A glutamate on an exposed loop, flanked by two glycines, was the landmark of this site on the target, a carrier domain-containing protein from Burkholderia. Around it lay a largely acidic surface made mostly of loops. The binder was a 120-residue nanobody. All complexes were modelled, and all binding outcomes were predicted from those models, not measured.

Target sequence: MSDVTTKHEIIDVIRTELLPALESVAGVDPADIGADTRLLGEGLALDSLDVLDLQVALEGRFRVSLPVLNRALIEASGNSVGGLAALVIEHRSQAAA

Starting nanobody: QGQLVESGGGLVQPGGSLRLSCADAGDLFSSSLMAWYRQAPGKERELVARISSSGYTYYADFVKGRFTISRDNAKSTLYLQMNSLKPEDTAMYYCARISLRGSSRDDHYWGQGTRVTVSA

Predicted complex (target, then binder):
């Protein structure tokens, strides 16, 4: 049951559904977003409100409870869309228990 | 190759206006996501505005309504019209060609910057 959504599927949802809903990502073509796209800094440059909105969206869309997405956690996860997807996978397993 | 050259900075009084320009001599301008960033002394570089190759724009919250980003693909030039300037806008302003797909060959390209000083 935990394998219904693969990492690639989670990445696709993040880049096509969740990121485009953020104000700071407006005007970015989802086709230009990939697993290695940086979330903070010179990439998408998400601010603290974007990150808050993204956490709410991730938790609702994937039915997970994530630790607070702060700079330290995002950096530790690789500061990337792929790293965010891996974080979701980690916490989906815990929530299902 | 494709060096970005900013111009148009200077000293201006609060409430004044400046127009920044960024010329890109390379072939990639018309297909690229372009941005203006700024960095005040002792602070991290922050996004000011971004414009897609098709002209879709985004503005940081602190600059909405006062600044306008635009591009002229025929001249390979990016612009930032800055109105109602405040002392808080004092910073080095950088033009950037943004890469969202990581690889050793997909670097962000940065200009050297143009200084904007807003003071009485």

Numbering ran sequentially along each chain, with no antibody scheme. The landmark glutamate, target E42, met the binder's framework residues Y37 and W110, while CDR2 lay along target S24 to G27 and CDR3 reached target A31, D32 and T37. Each variant put two mutations into the parent, the best binder up to that point.

Y56R/I98P replaced a CDR2 tyrosine that rested on target A26 and G27, and a CDR3 isoleucine with no lasting contact. The variant was expected to bind on par with the parent and was not kept. R56 formed a salt bridge with target D29, and P98 made no steady contact. The new charge pair may have offset the lost ring packing.

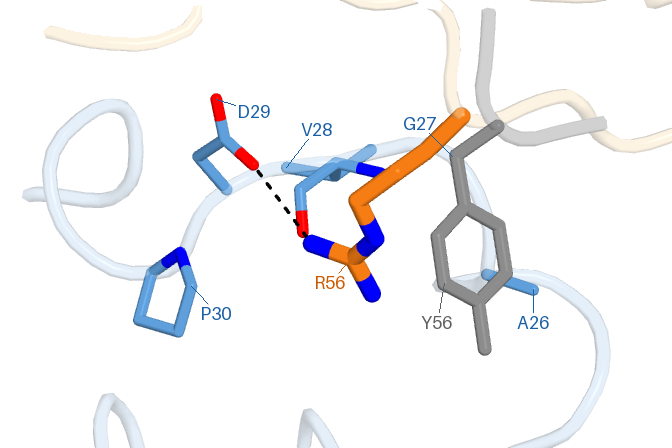
Y56R near target A26, G27 and D29, with the old side chain gray, the new one orange and target residues blue. These views use one predicted model apiece and draw its polar contacts as dashes; the discussion ignores those that don't recur across predictions.

R50V/L100R changed two well-connected residues. In CDR2, R50 hydrogen-bonded to the backbone of target S24 and L44. In CDR3, L100 lay against target D32, T37, G43 and L44, with its own backbone bonded to that threonine. Once these mutations were made, the predicted interaction was undermined. No reliable pose emerged. Valine cannot donate side-chain hydrogen bonds, and arginine brought charge to a spot that had held a nonpolar group, so either could have been responsible.

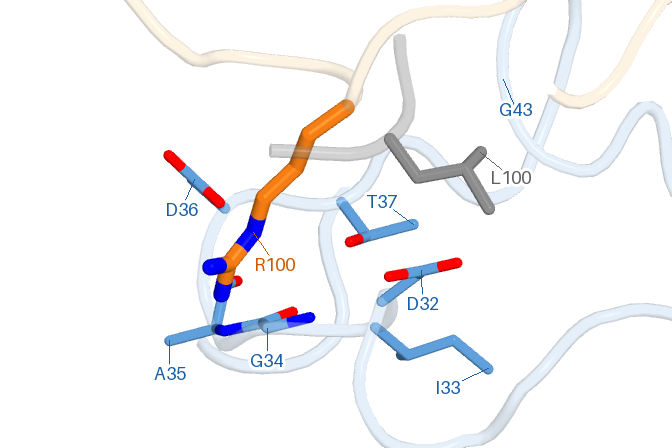
L100R laid onto the parent's pose, near target D32, T37 and G43.

R50K/S103D exchanged the same backbone-binding arginine for lysine and altered a CDR3 serine that grazed target D36. Against the target, the variant was predicted to perform worse than the parent. It could not be placed with confidence. Lysine kept the charge but perhaps could not bridge two backbone sites as arginine's broad tip did, and the aspartate may have repelled target D36.

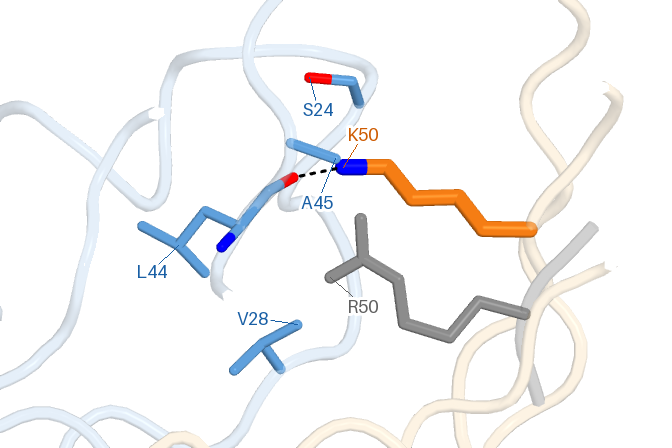
R50K beside target S24 and L44.

I98H/L100Y put rings at the unengaged I98 and at L100, which sat between target D32 and L44. In the computational screen, the pair was predicted to weaken binding. The pose was uncertain, though tyrosine may have been a poor fit for the leucine's space.

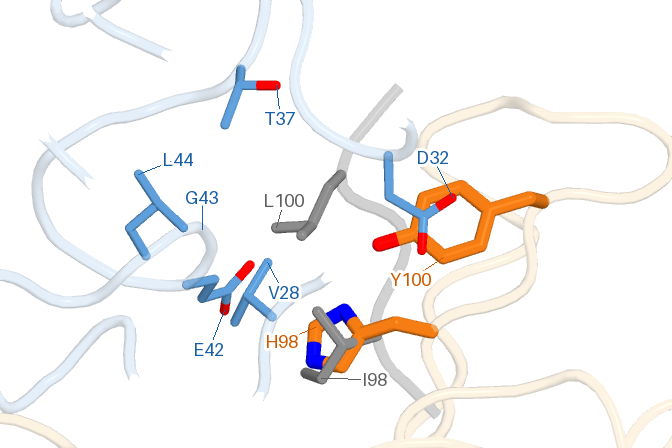
L100Y and I98H laid onto the parent's pose, near target T37, E42 and L44.

L100H/G102H replaced that leucine and a CDR3 glycine that brushed target D36. The variant was expected to bind more weakly than the parent. No dependable contacts could be read. A polar ring probably substituted poorly for leucine, and losing glycine may have restricted the loop.

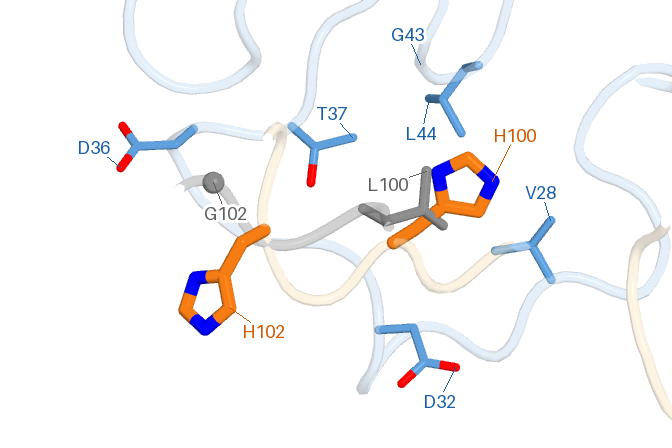
L100H and G102H near target D32, D36 and T37.

R50A/G102H combined the same glycine mutation with removal of the arginine that held the backbone of target S24 and L44. With both in place, the modelled interaction was weakened. The binder found no convincing position. Alanine could not supply the arginine's hydrogen bonds, a plausible cause, although G102H may have contributed.

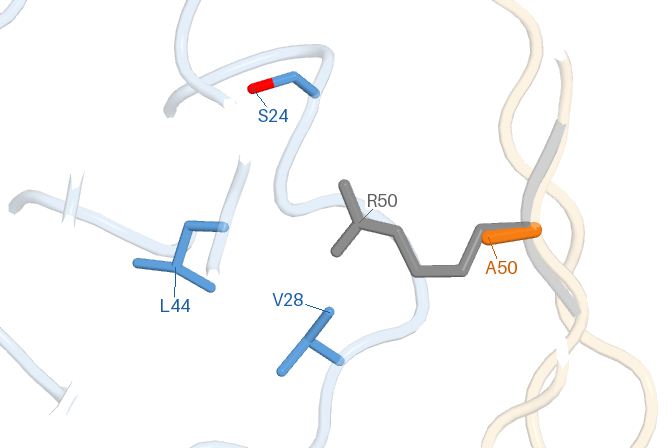
R50A laid onto the parent's pose, beside target S24, V28 and L44.

L28A/H108N shortened a CDR1 leucine with no stable contact and replaced a CDR3 histidine that only skimmed target E42 and G43. The variant performed better than the parent in the predictions and became the new parent. N108 hydrogen-bonded to the backbone of target E42, while A28 remained unengaged. The compact amide probably suited this loop better than a ring, though the two mutations were not tested apart.

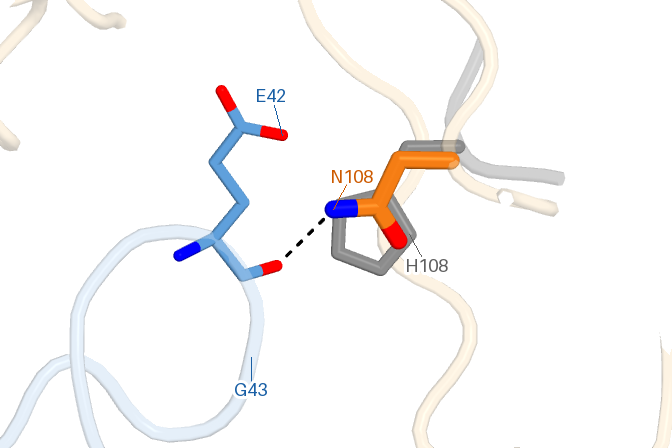
H108N beside target E42 and G43.

S103M/D106E lengthened two CDR3 residues, the serine at the edge of target D36 and an aspartate without a regular partner. The screen predicted much weaker binding. No trustworthy pose remained, and the sparse original contacts did not explain so large a loss.

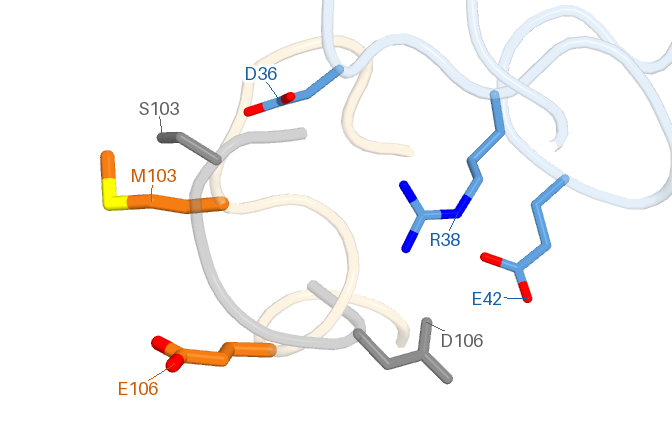
S103M and D106E near target D36, R38 and E42.

Y56R/N108H removed the tyrosine lying on target A26 and G27 and the asparagine bonded to target E42. Weaker binding than the parent's was expected for this variant. Its placement was unresolved. Since Y56R had been tolerated alongside I98P, the return to histidine was the likelier cause.

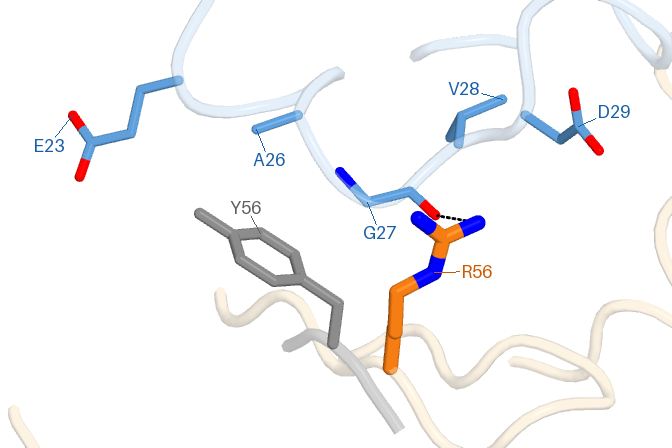
Y56R near target A26, G27 and D29.

L100F/D106S enlarged the leucine against target T37, G43 and L44 and trimmed the noncontacting D106. Once the pair was introduced, the computed interaction was severely undermined. The model settled on no clear pose. Phenylalanine is also nonpolar, which suggested that shape mattered at binder position 100, but D106 might also have supported the CDR3 conformation.

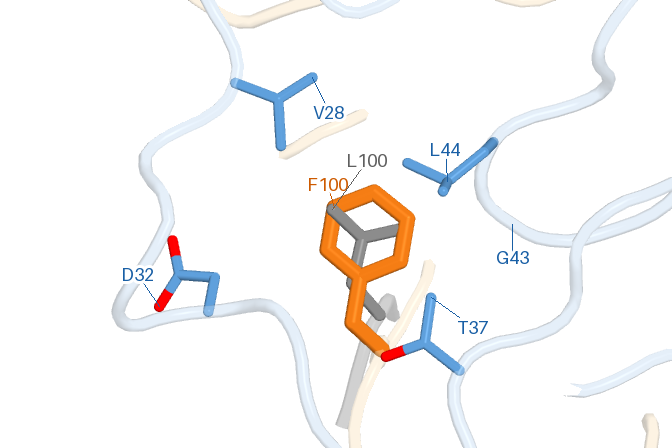
L100F among target V28, T37, G43 and L44.

Y56T/S99N changed the tyrosine over target A26 and G27 and a CDR3 serine with no persistent contact. This variant was predicted to outperform the parent, and both mutations were carried forward. T56 covered the same two target residues, and N99 gained no steady partner. A small side chain evidently sufficed at binder position 56, but the contacts did not explain the gain.

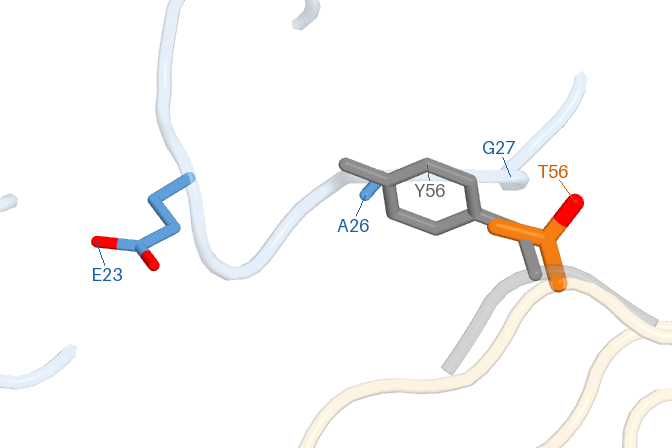
Y56T beside target E23, A26 and G27.

I98L/S103G altered two marginal contacts: I98 now grazed target E42 and G43, and S103 still brushed target D36. In the screen, the pair was predicted to strengthen binding, and the variant became the parent. L98 lightly touched target E42 and G103 stayed at the fringe of target D36, while the binder's L100 lost its packing against target T37 and L44. With no new contact to account for the gain, a more comfortable CDR3 conformation was one possibility.

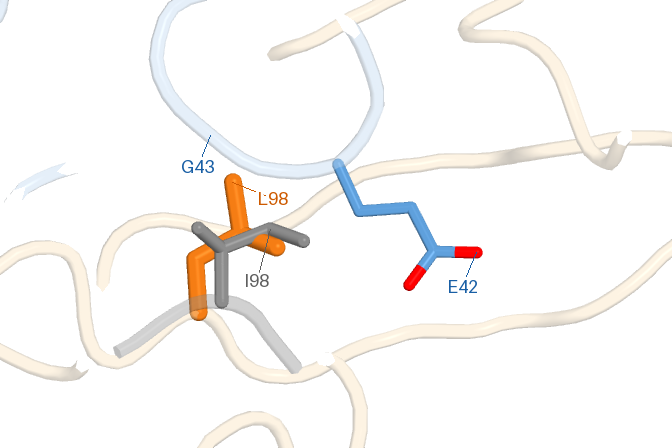
I98L near target E42 and G43.

T56Y/N108H restored the starting residues in place of the threonine on target A26 and G27 and the asparagine bonded to target E42. The variant was expected to bind far more weakly than the parent. Both restored residues kept those contacts, and the backbone of G103 gained a hydrogen bond to target R38. Elsewhere, however, binder Y37 lost its hydrogen bond to target G41, binder E44 its salt bridge with target R71, and binder L100 its packing against target V28. The larger rings may have shifted how the whole nanobody sat.

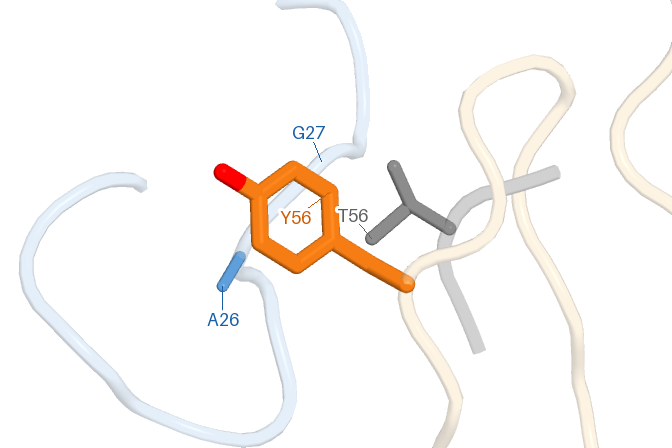
T56Y beside target A26 and G27.

G103Q/N108H replaced the glycine bordering target D36 and, again, the asparagine on the backbone of target E42. With these mutations, the predicted interaction was weakened. Q103 barely reached target D36, while H108 kept the hydrogen bond and also leaned on target E42. That bond alone therefore could not explain a preference for asparagine. Its smaller size, or the flexibility of G103, may have mattered more.

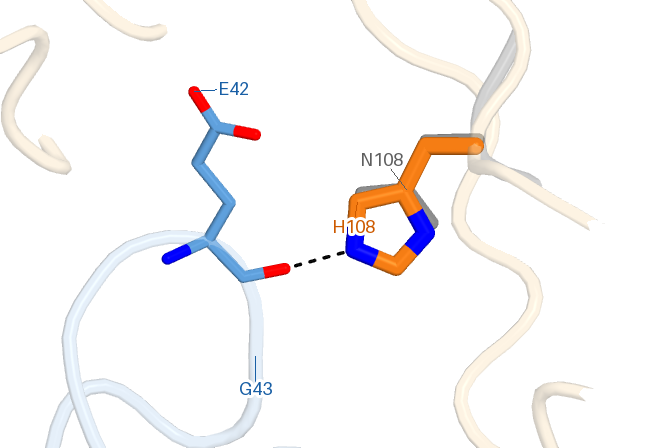
N108H beside target E42 and G43.

L100V/G102N shortened the leucine, which in this parent lay against target V28 and G43 and kept its backbone bond to target T37, and replaced the glycine close to target D36. The variant performed far worse than the parent in the predictions. No credible pose was found. Valine may have lacked leucine's reach, or asparagine may have disturbed the turn of the loop.

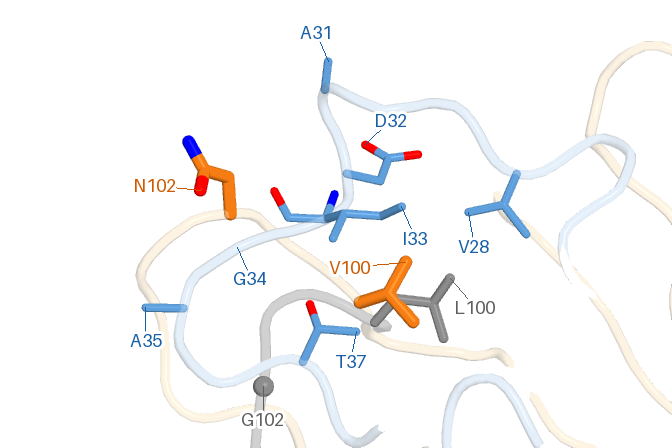
L100V and G102N near target V28, D32 and T37.

L100H/R105W changed the same leucine on target V28 and G43, along with a CDR3 arginine that had no consistent contact. The screen predicted a large loss of binding. The pose was again indeterminate. Histidine probably fitted the leucine's space poorly, and removing a positive charge may have reduced attraction to the acidic target.

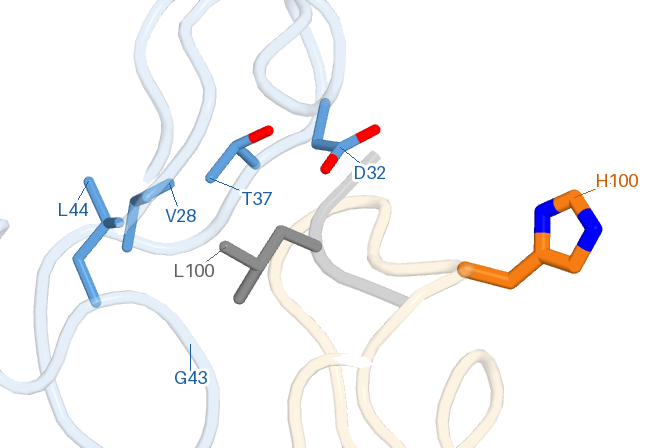
L100H laid onto the parent's pose, among target V28, T37 and G43.

G102E/G103Y gave side chains to both glycines that skirted target D36. Much weaker binding than the parent's was expected. Y103 rested against target R38, and E102 found no stable partner. The added packing was presumably outweighed by lost loop flexibility or by another negative charge near an acidic surface.

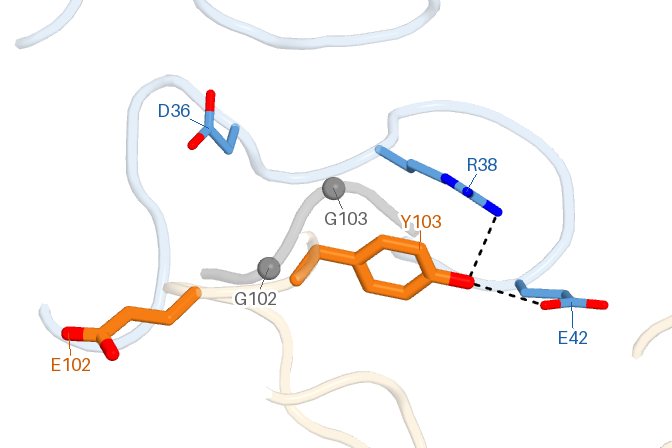
G102E and G103Y near target D36, R38 and E42.

The best design overall was the I98L/S103G variant, which carried L28A/Y56T/I98L/S99N/S103G/H108N relative to the start. It was predicted to bind far better than the starting nanobody, with moderate confidence in the modelled interface.

Final nanobody: QGQLVESGGGLVQPGGSLRLSCADAGDAFSSSLMAWYRQAPGKERELVARISSSGTTYYADFVKGRFTISRDNAKSTLYLQMNSLKPEDTAMYYCARLNLRGGSRDDNYWGQGTRVTVSA

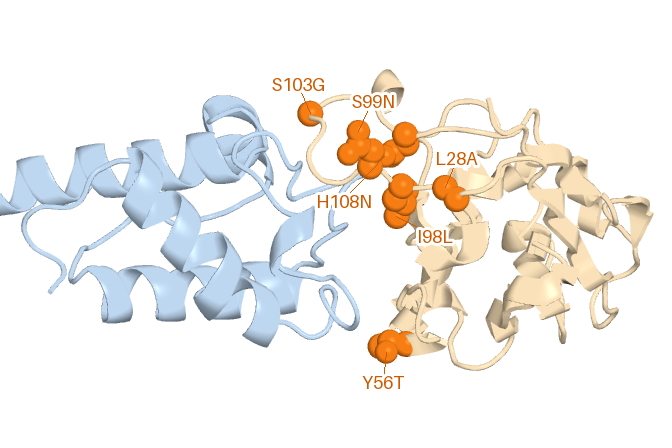
The final complex, with the target pale blue, the binder pale orange and side chains that differ from the start as orange spheres.

The predictions favored a binder that gripped the exposed backbone of this target's loops. In CDR2, that meant arginine at position 50, bonded to target S24 and L44, with S52, a compact T56 and Y58 covering the target stretch from E23 to G27. In CDR3, it meant leucine at 100 against target V28 and G43, R101 along target A31 to I33, and a small amide at 108 on the backbone of target E42. The framework added the aromatic Y37 and W110 around target E42, L47 on target A45, and E44 paired with target R71. The framework residues, S52, Y58 and R101 were never varied, so their roles rested on modelled contacts alone.

The predictions disfavored every variant that replaced binder R50 or L100, even with a similar side chain, as well as those that put larger residues at binder positions 102 or 103, altered D106 or restored H108. Because mutations came in pairs, these preferences were inferred from recurring patterns. Overall, the models favored keeping the arginine and leucine anchors and using small side chains at binder positions 56, 102, 103 and 108, even where a bulkier one offered an extra contact.